Reshaping a nanobody against a molybdopterin synthase sulfur carrier

A tyrosine sat in a loop of the target, offering its aromatic ring to a binder. It shared the site with a phenylalanine, a valine and a methionine on the strands, and with arginines in a helix and a loop. The target was the sulfur carrier subunit of molybdopterin synthase from Euryarchaeota, and the binder was a nanobody.

Here is the target sequence: MKITIICYARFRDIFGEETPVDLPESASILDAVRNLASTAGSDAELLLNSEGLIQEYVMMVYQGTRILPAEAGSITLTDGETITLFPPVSGG

And here is the starting nanobody: QLQLVESGGGLVQAGGSMRLSCAASGSIIGLLMGWHRQAPGKQRELVAAIIDDSTDYDDSVKGRFTISRDNTKNTVYLQMNSLKVEDTAVYYCARIVGLSLKLDYWGQGTQVTVSS

The two are predicted to dock like this:
């Protein structure tokens, strides 16, 4: 299954604007973000906390609508879908 | 389906300012919205994007353009300052769903022409 992770603002500069990811069938959005983080070295902590969960401050968009990081593990992806990541507004 | 209508374009001298409006047929809360432009002979490019209070800009417009929204009016704005001739294009508003080509309803756009 192939999906694309789209990054905006400083996440675009760090992780790439459009990153294709190969995932097992029925993989979740959380699996996709973990896959991206696995190639990010020390920058992985911008996306994942020490428990491997998405940082609460990450703005996430799925199918054009904001979703919460806590929902990412329960949303399964289908081939050709995208997930979009923004860094937070403040502190940035 | 969300309908979008762009307005506010026209002719302006270089160094001038202009504000574009994008009126949506429904709520824009929680939606990723963007302004795109297409200059003659060039491909359509993302100029600015907004979701909630988070924004991103193309490097060519950073510091000159500001994207904003008014959720009570279901409207997205693009304030364009210090305009350059290179900013001449048709400007399109869109809801960004994934890769930029997913939406068929970009509207007619609004022409911005910057004269030297």
């Amino acid at each position: 299954m192939k999906i694309t992770i789209i990054c905006y603002a400083r996440f675009r500069d760090i992780f790439g604007e459009e990153t294709p990811v190969d995932l097992p069938e029925s993989a979740s959005i959380l699996d996709a973000v973990r896959n991206l983080a696995s190639t990010a070295g020390s920058d992985a902590e911008l996306l994942l906390n020490s428990e491997g969960l998405i940082q609460e401050y990450v703005m996430m968009v799925y199918q054009g609508t904001r979703i919460l990081p806590a929902e990412a593990g329960s949303i399964t992806l289908t081939d050709g879908e995208t997930i979009t990541l923004f860094p937070p507004v403040s502190g940035g | 389906q969300l309908q979008l209508v762009e307005s506010g374009g026209g002719l302006v001298q270089a160094g001038g300012s202009m504000r574009l409006s994008c009126a949506a047929s429904g709520s824009i809360i929680g939606l990723l919205m963007g302004w795109h432009r297409q200059a003659p002979g060039k491909q359509r490019e993302l100029v600015a994007a907004i979701i909630d209070d988070s924004t991103d800009y193309d490097d060519s417009v950073k510091g000159r353009f500001t994207i904003s929204r008014d959720n009570t009016k279901n409207t997205v704005y693009l304030q364009m300052n210090s305009l350059k001739v290179e900013d001449t294009a048709v400007y399109y508003c869109a809801r960004i769903v994934g890769l930029s080509l997913k939406l068929d309803y970009w509207g007619q756009g609004t022409q911005v022409t910057v004269s030297s």

Numbering runs sequentially along each chain, with no antibody scheme. All structures and binding effects were computed, not measured, and could be mistaken.

At the start, the nanobody's CDR1 made backbone hydrogen bonds with target Gly64 and Arg66. CDR2 lay across target Tyr8, Met59 and Phe86, and CDR3 reached from target Gln63 to Ile6. Each variant was built on the best design so far, which I'll call the incumbent, and compared with it. Every swap was in the binder.

We begin in CDR2, with aspartate 53 to methionine. The aspartate only grazed target Val89. The variant ranked about level with the starting design, which stayed the incumbent. Methionine grazed Val89 just as lightly, so this position probably lay too near the rim for its chemistry to matter much.

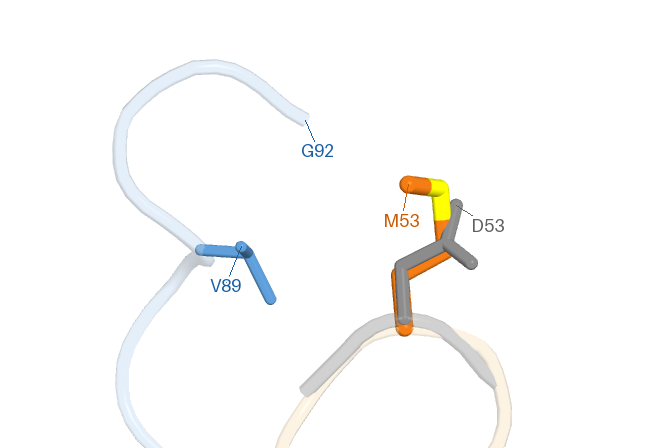
Aspartate 53 to methionine near target Val89 and Gly92, with the old side chain in gray, the new one in orange and target residues in blue. In every panel, a dashed line is a polar contact in that particular model; only those that persist from model to model count as bonds in the text.

Farther along CDR2 came aspartate 56 to tryptophan. The aspartate rested against target Tyr8 and Ala9, hydrogen-bonded to the Ala9 backbone and formed a salt bridge with target Arg12. This variant was predicted to bind far worse. It had no reliable placement on the target, so I can only infer the cause: an indole cannot replace a carboxylate that both accepts a hydrogen bond and pairs with a positive charge.

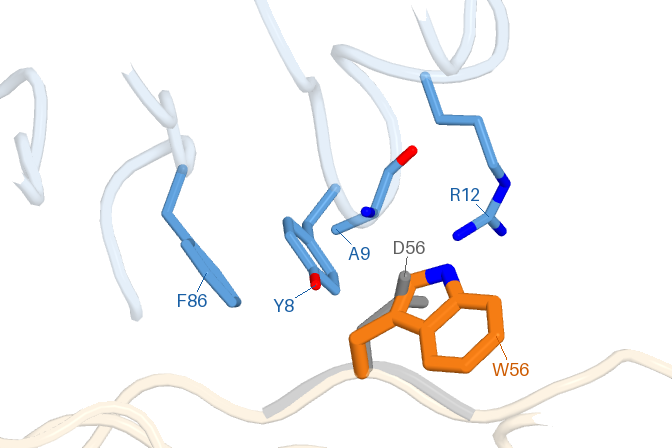
Aspartate 56 to tryptophan, laid onto the incumbent's pose, with target Tyr8, Ala9, Arg12 and Phe86.

What about aspartate 56 to tyrosine, at the same contact with target Ala9 and Arg12? It underperformed badly in silico, and its pose was uncertain. Tyrosine can form hydrogen bonds, but it is neutral, which again suggested that the missing carboxylate mattered.

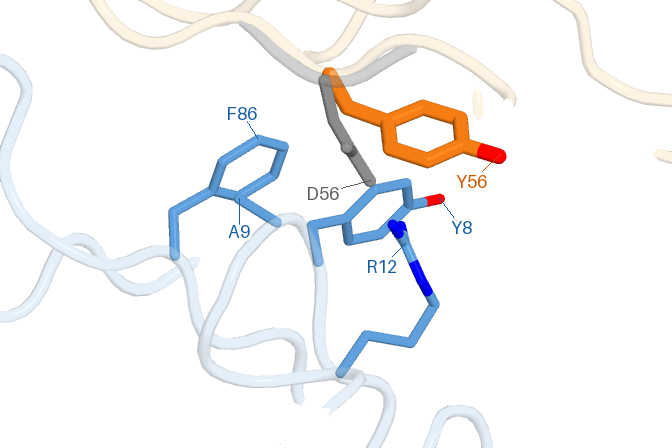
Aspartate 56 to tyrosine, overlaid on the incumbent's pose, among target Tyr8, Ala9, Arg12 and Phe86.

The next variant combined aspartate 53 to isoleucine with isoleucine 96 to tyrosine in CDR3. The aspartate had skimmed target Val89, and Ile96 had skimmed target Tyr8 and Gly64. The pair ranked far worse. No dependable pose emerged, and such faint contacts did not explain the drop. Perhaps Ile96 supported the shape of CDR3, but the two effects could not be separated.

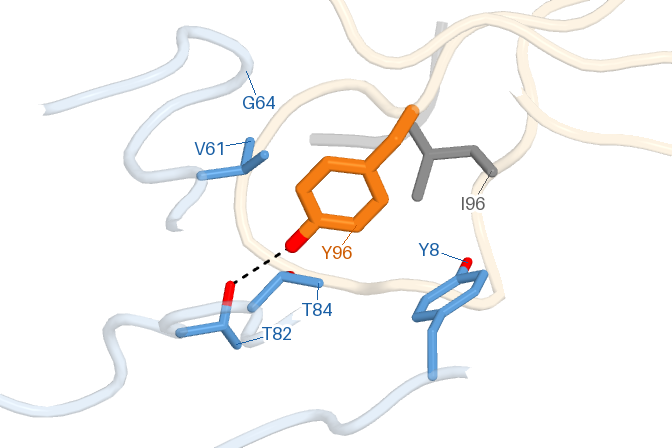
Isoleucine 96 to tyrosine, with target Tyr8, Val61, Gly64, Thr82 and Thr84.

Then leucine 32 to valine, in CDR1, came with aspartate 56 to methionine. The leucine nestled against target Tyr8, Val61 and Phe86 and bonded backbone to backbone with Gly64, while the aspartate held target Ala9 and Arg12. The combination was computed to be strongly unfavorable, with no settled pose. Shorter reach into the hydrophobic patch and the loss of charge could each have contributed.

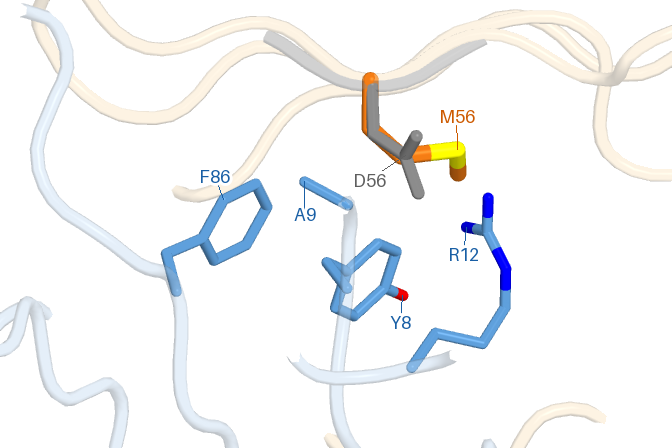
Aspartate 56 to methionine, laid onto the incumbent's pose, beside target Tyr8, Ala9, Arg12 and Phe86.

Threonine 55 to leucine was tried with isoleucine 96 to threonine. The CDR2 threonine brushed target Ala9 and Phe86, as the isoleucine did target Tyr8 and Gly64. These swaps were expected to hurt a great deal. The complex could not be modelled with confidence. I suspect a disturbance of the binder's own loops, since neither residue had much direct contact to lose.

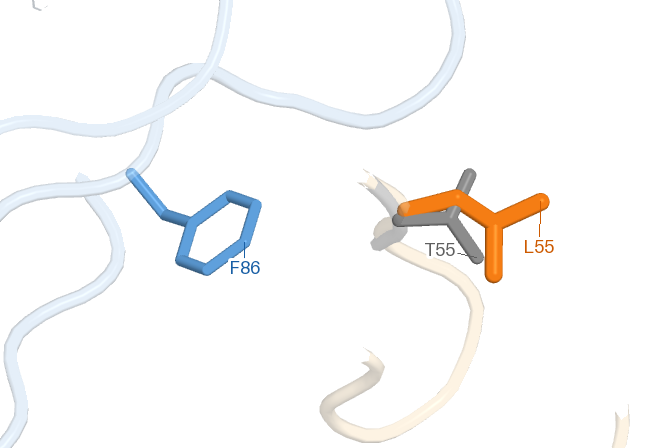
Threonine 55 to leucine, next to target Phe86.

Back in CDR1, leucine 31 to isoleucine altered a residue in light contact with target Gly64 and Thr65. The variant ranked better and became the incumbent. Isoleucine merely brushed Gly64, and binder Asp52 lost its packing against target Met59, so the contacts did not account for the gain. Branching closer to the backbone may have steadied the loop.

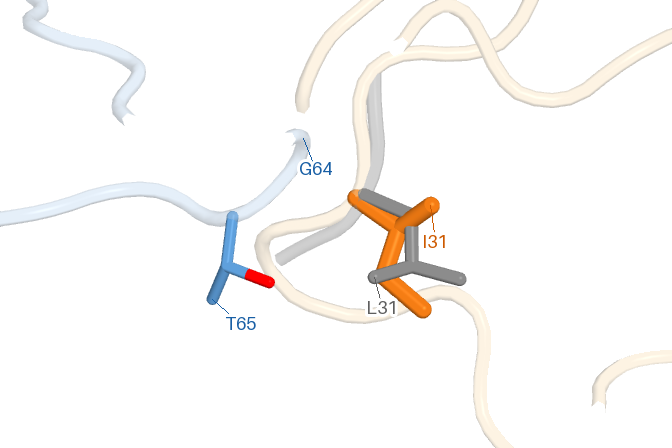
Leucine 31 to isoleucine, by target Gly64 and Thr65.

With Ile31 in place, leucine 32 to glutamate was paired with isoleucine 96 to leucine. Leu32 lay against target Tyr8, Val61 and Phe86 and bonded to the Gly64 backbone, whereas Ile96 hardly met the target. Predicted binding was far worse, and no trustworthy pose was found. Burying a charge among hydrophobic side chains is costly, which made glutamate a plausible cause, though the swap at 96 may have shared the blame.

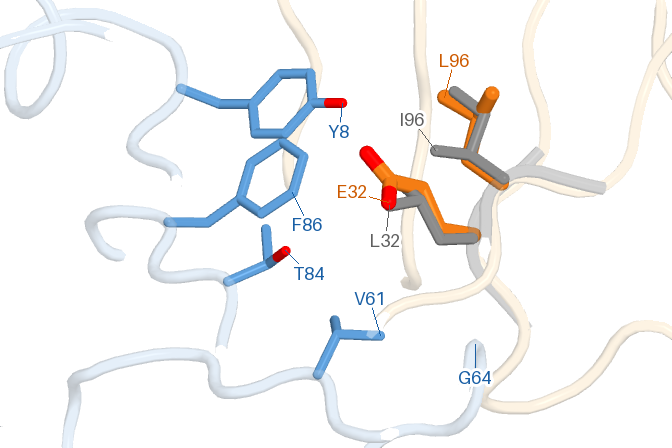
Leucine 32 to glutamate and isoleucine 96 to leucine, overlaid on the incumbent's pose, with target Tyr8, Val61, Gly64, Thr84 and Phe86.

Now consider alanine 49 to leucine, in CDR2, where the alanine's methyl group touched target Tyr8. This variant outperformed the incumbent in silico, and the swap was carried forward. Leucine reached both Tyr8 and Phe86 on the target, and binder Asp53 settled against target Val89. The longer hydrophobic side chain probably filled space by the aromatic rings that alanine had left empty.

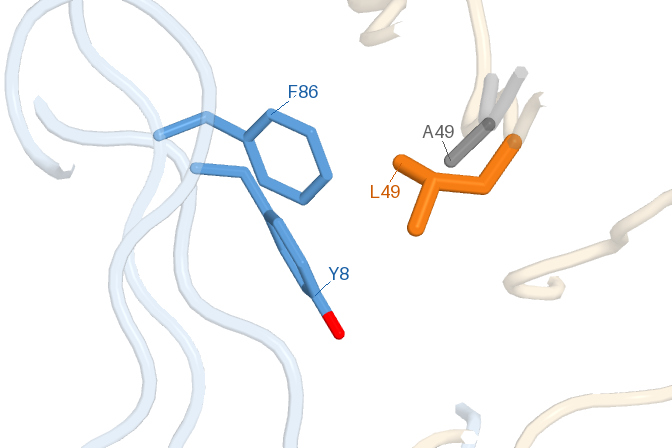
Alanine 49 to leucine, with target Tyr8 and Phe86.

Glycine 30 to serine added a side chain where the CDR1 backbone hydrogen-bonded to the backbone of target Arg66. The swap was computed to be unfavorable and was dropped. The hydrogen bond survived, leaving no explanation in the contacts. Glycine may have allowed a backbone shape that other residues adopt less easily.

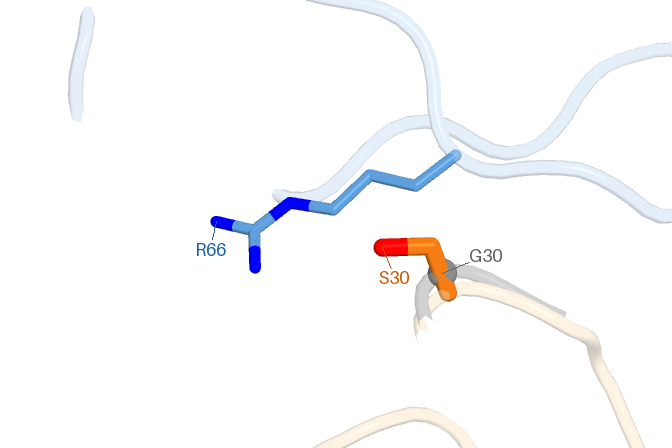
Glycine 30 to serine, beside target Arg66.

In CDR3, leucine 99 to glutamine arrived together with serine 100 to lysine. The leucine leaned on target Ile6 and Glu18, and the serine just reached target Tyr8. The variant was predicted to bind better, so both swaps joined the incumbent. Gln99 kept the Ile6 contact, and Lys100 formed a salt bridge with target Glu17. Elsewhere, binder Leu32 gained packing with target Gly64, and binder Asp52 with target Met59. The new charge pair was an appealing explanation, but neither swap was tested alone.

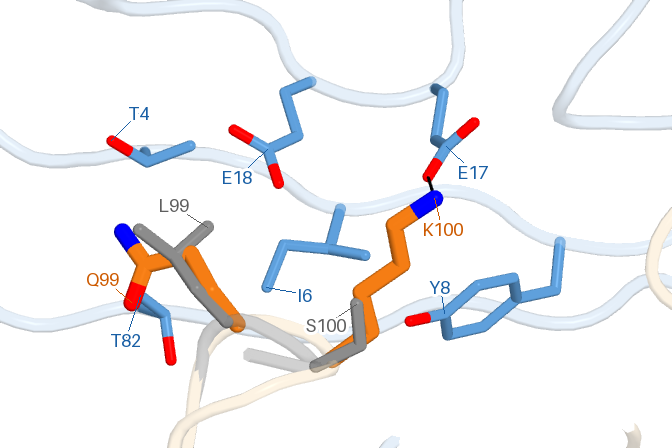
Leucine 99 to glutamine and serine 100 to lysine, among target Thr4, Ile6, Tyr8, Glu17, Glu18 and Thr82.

Next came leucine 49 to alanine with glutamine 99 to serine, shortening residues that touched target Tyr8 and Phe86, and target Ile6, respectively. This ranked worse than the incumbent. Ala49 no longer reached Phe86, and Ser99 only skimmed target Ile6, Glu18 and Thr82. Among other shifts, binder Lys100 picked up target Ile6 and a hydrogen bond to the Cys7 backbone, but these apparently did not make up for the lost packing.

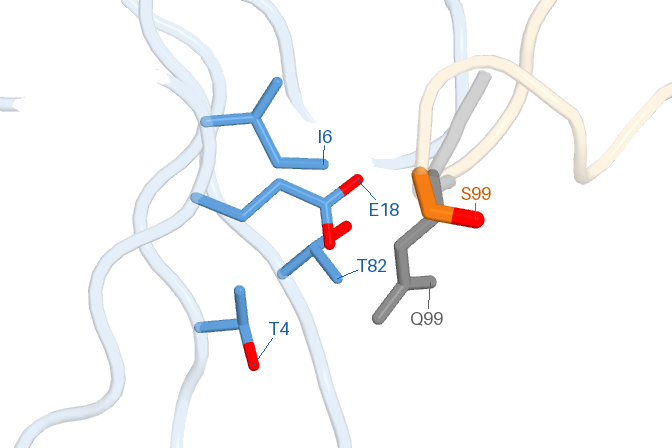
Glutamine 99 to serine, with target Thr4, Ile6, Glu18 and Thr82.

Glycine 30 to asparagine was combined with aspartate 56 to threonine. The glycine bonded to the backbone of target Arg66, and the aspartate engaged target Tyr8, Ala9 and Arg12. The variant underperformed by a wide margin in silico. Asn30 kept the backbone bond and added packing against Arg66, while Thr56 retained only packing against Ala9. Binder Ser54 also shifted from target Phe86 to Met59. Losing the carboxylate fitted the earlier results at 56, although losing the glycine may also have cost something.

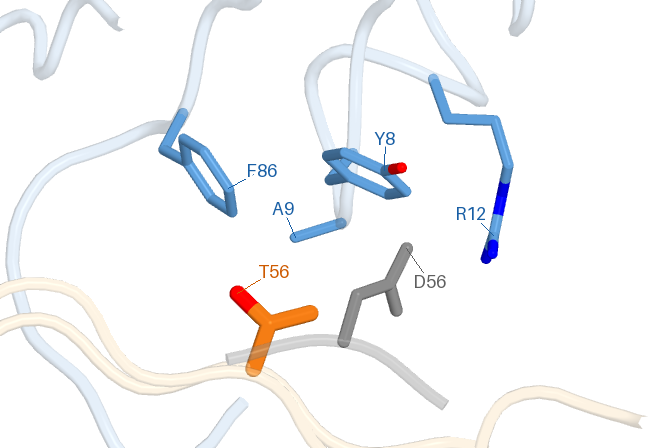
Aspartate 56 to threonine, near target Tyr8, Ala9, Arg12 and Phe86.

Valine 97 to leucine lengthened a CDR3 residue that rested on target Gln63. It was expected neither to help nor to hurt, so valine stayed. Leucine traded that contact for a backbone hydrogen bond with target Gly64. The backbones of binder Gly98 and Lys100 bonded to target Tyr8, and binder Gln99 met target Thr82. The loop seemed to have found a different arrangement of similar worth, despite the added contacts.

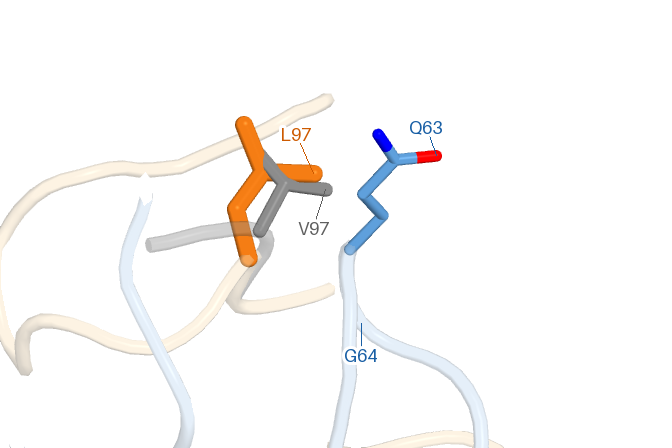
Valine 97 to leucine, by target Gln63 and Gly64.

Lysine 100 to arginine kept the positive charge that paired with target Glu17. The variant was predicted to bind worse, and lysine remained. Arginine preserved the salt bridge but also came close to target Arg12, so repulsion between like charges was the likely penalty.

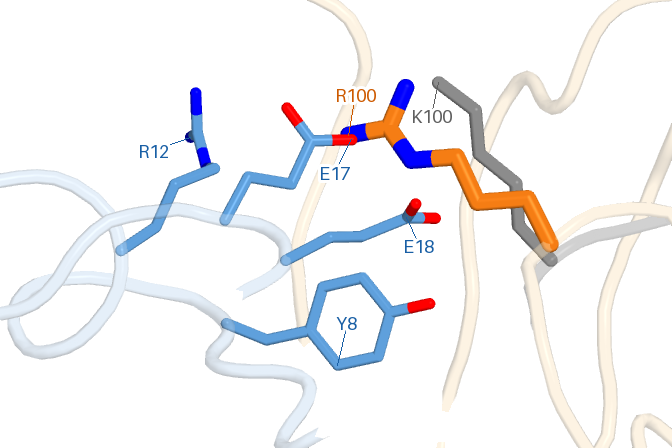
Lysine 100 to arginine, with target Tyr8, Arg12, Glu17 and Glu18.

Aspartate 53 to methionine then returned on the newer incumbent, where the aspartate was in only glancing contact with target Val89. The ranking was essentially unchanged, and the swap was not kept. Methionine made the same faint contact, apparently finding no pocket to fill.

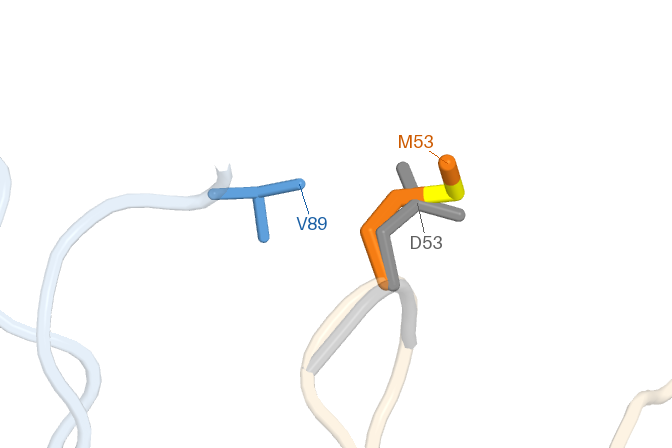
Aspartate 53 to methionine, beside target Val89.

On either side of that position came aspartate 52 to tyrosine and serine 54 to isoleucine. The aspartate touched target Met59 and formed a salt bridge with Arg66, and the serine sat against target Phe86. Together they were computed to be highly unfavorable. Tyr52 lay against Met59 and Arg66 without the salt bridge, and Ile54 spread over target Met59, Phe86 and Val89. Meanwhile binder Ile51 lost target Met59 and Val61, and binder Leu32 lost its packing with target Gly64. The swaps plausibly gave up a charge pair while their bulk displaced well-seated neighbors.

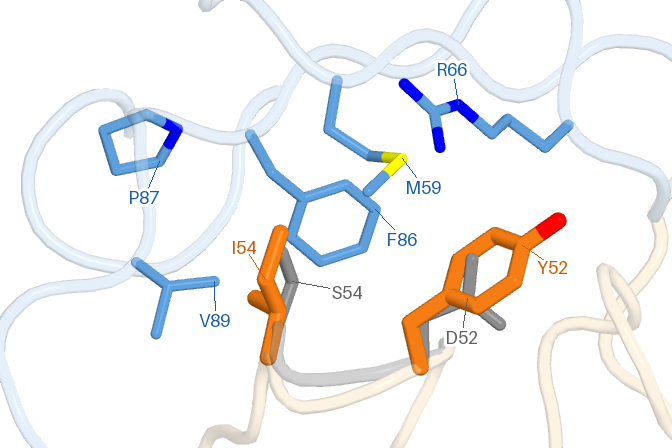
Aspartate 52 to tyrosine and serine 54 to isoleucine, among target Met59, Arg66, Phe86, Pro87 and Val89.

Isoleucine 29 to alanine trimmed a CDR1 residue that scarcely reached target Arg66. It performed on a par with the incumbent in silico, and isoleucine was retained. Alanine had no consistent contact with the target, and binder Asp52 slipped off target Met59, suggesting that neither contact contributed much.

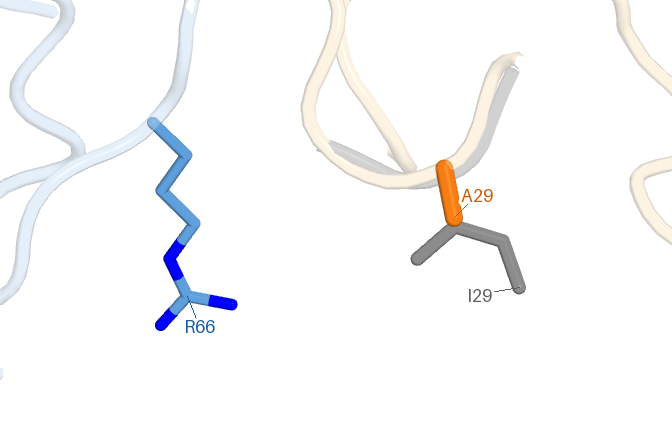
Isoleucine 29 to alanine, near target Arg66.

Leucine 49 to alanine was also tried by itself, at the contact with target Tyr8 and Phe86. It ranked worse. Alanine kept Tyr8 but lost Phe86, and among several rearrangements, binder Leu32 moved onto Tyr8 while binder Ile51 lost target Val61. This supported the idea that leucine filled useful space at the aromatic patch.

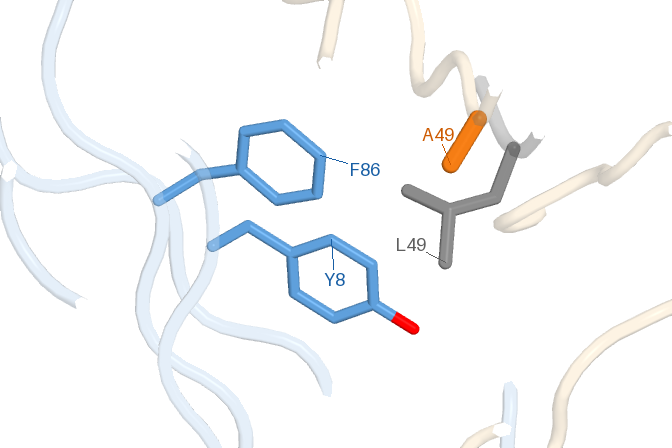
Leucine 49 to alanine, with target Tyr8 and Phe86.

The best design overall therefore carried leucine 31 to isoleucine, alanine 49 to leucine, leucine 99 to glutamine and serine 100 to lysine. It ranked far better than the start, and its interface was predicted with confidence.

Here is its sequence: QLQLVESGGGLVQAGGSMRLSCAASGSIIGILMGWHRQAPGKQRELVALIIDDSTDYDDSVKGRFTISRDNTKNTVYLQMNSLKVEDTAVYYCARIVGQKLKLDYWGQGTQVTVSS

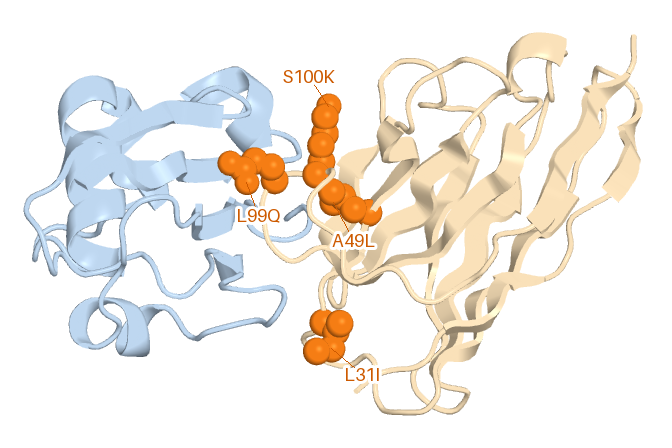
The whole final complex, with the target in pale blue, the binder in pale orange and side chains that differ from the start as orange spheres.

So what did this target want? At the center, the predictions favored aliphatic side chains, binder Leu32, Leu49 and Ile51, covering target Tyr8, Met59, Val61 and Phe86. Around them they favored complementary charges: binder Asp56 for target Arg12 and the Ala9 backbone, binder Asp52 for target Arg66, and binder Lys100, alongside Gln99, for target Glu17. The evidence was clearest at 49 and 56, since 32 and 52 changed only in pairs. Binder Gly30, Leu32 and Arg95 hydrogen-bonded to the target loop from Gln63 to Arg66, with glycine preferred at binder position 30 and isoleucine at 31.

The predictions argued against removing the carboxylate at binder position 56, shrinking 49, enlarging 52 and 54 together, or placing arginine at 100 near target Arg12. Binder Ile96 deserved caution, as every paired swap involving it ranked far worse, while the single swaps at 29, 53 and 97 made little computed difference.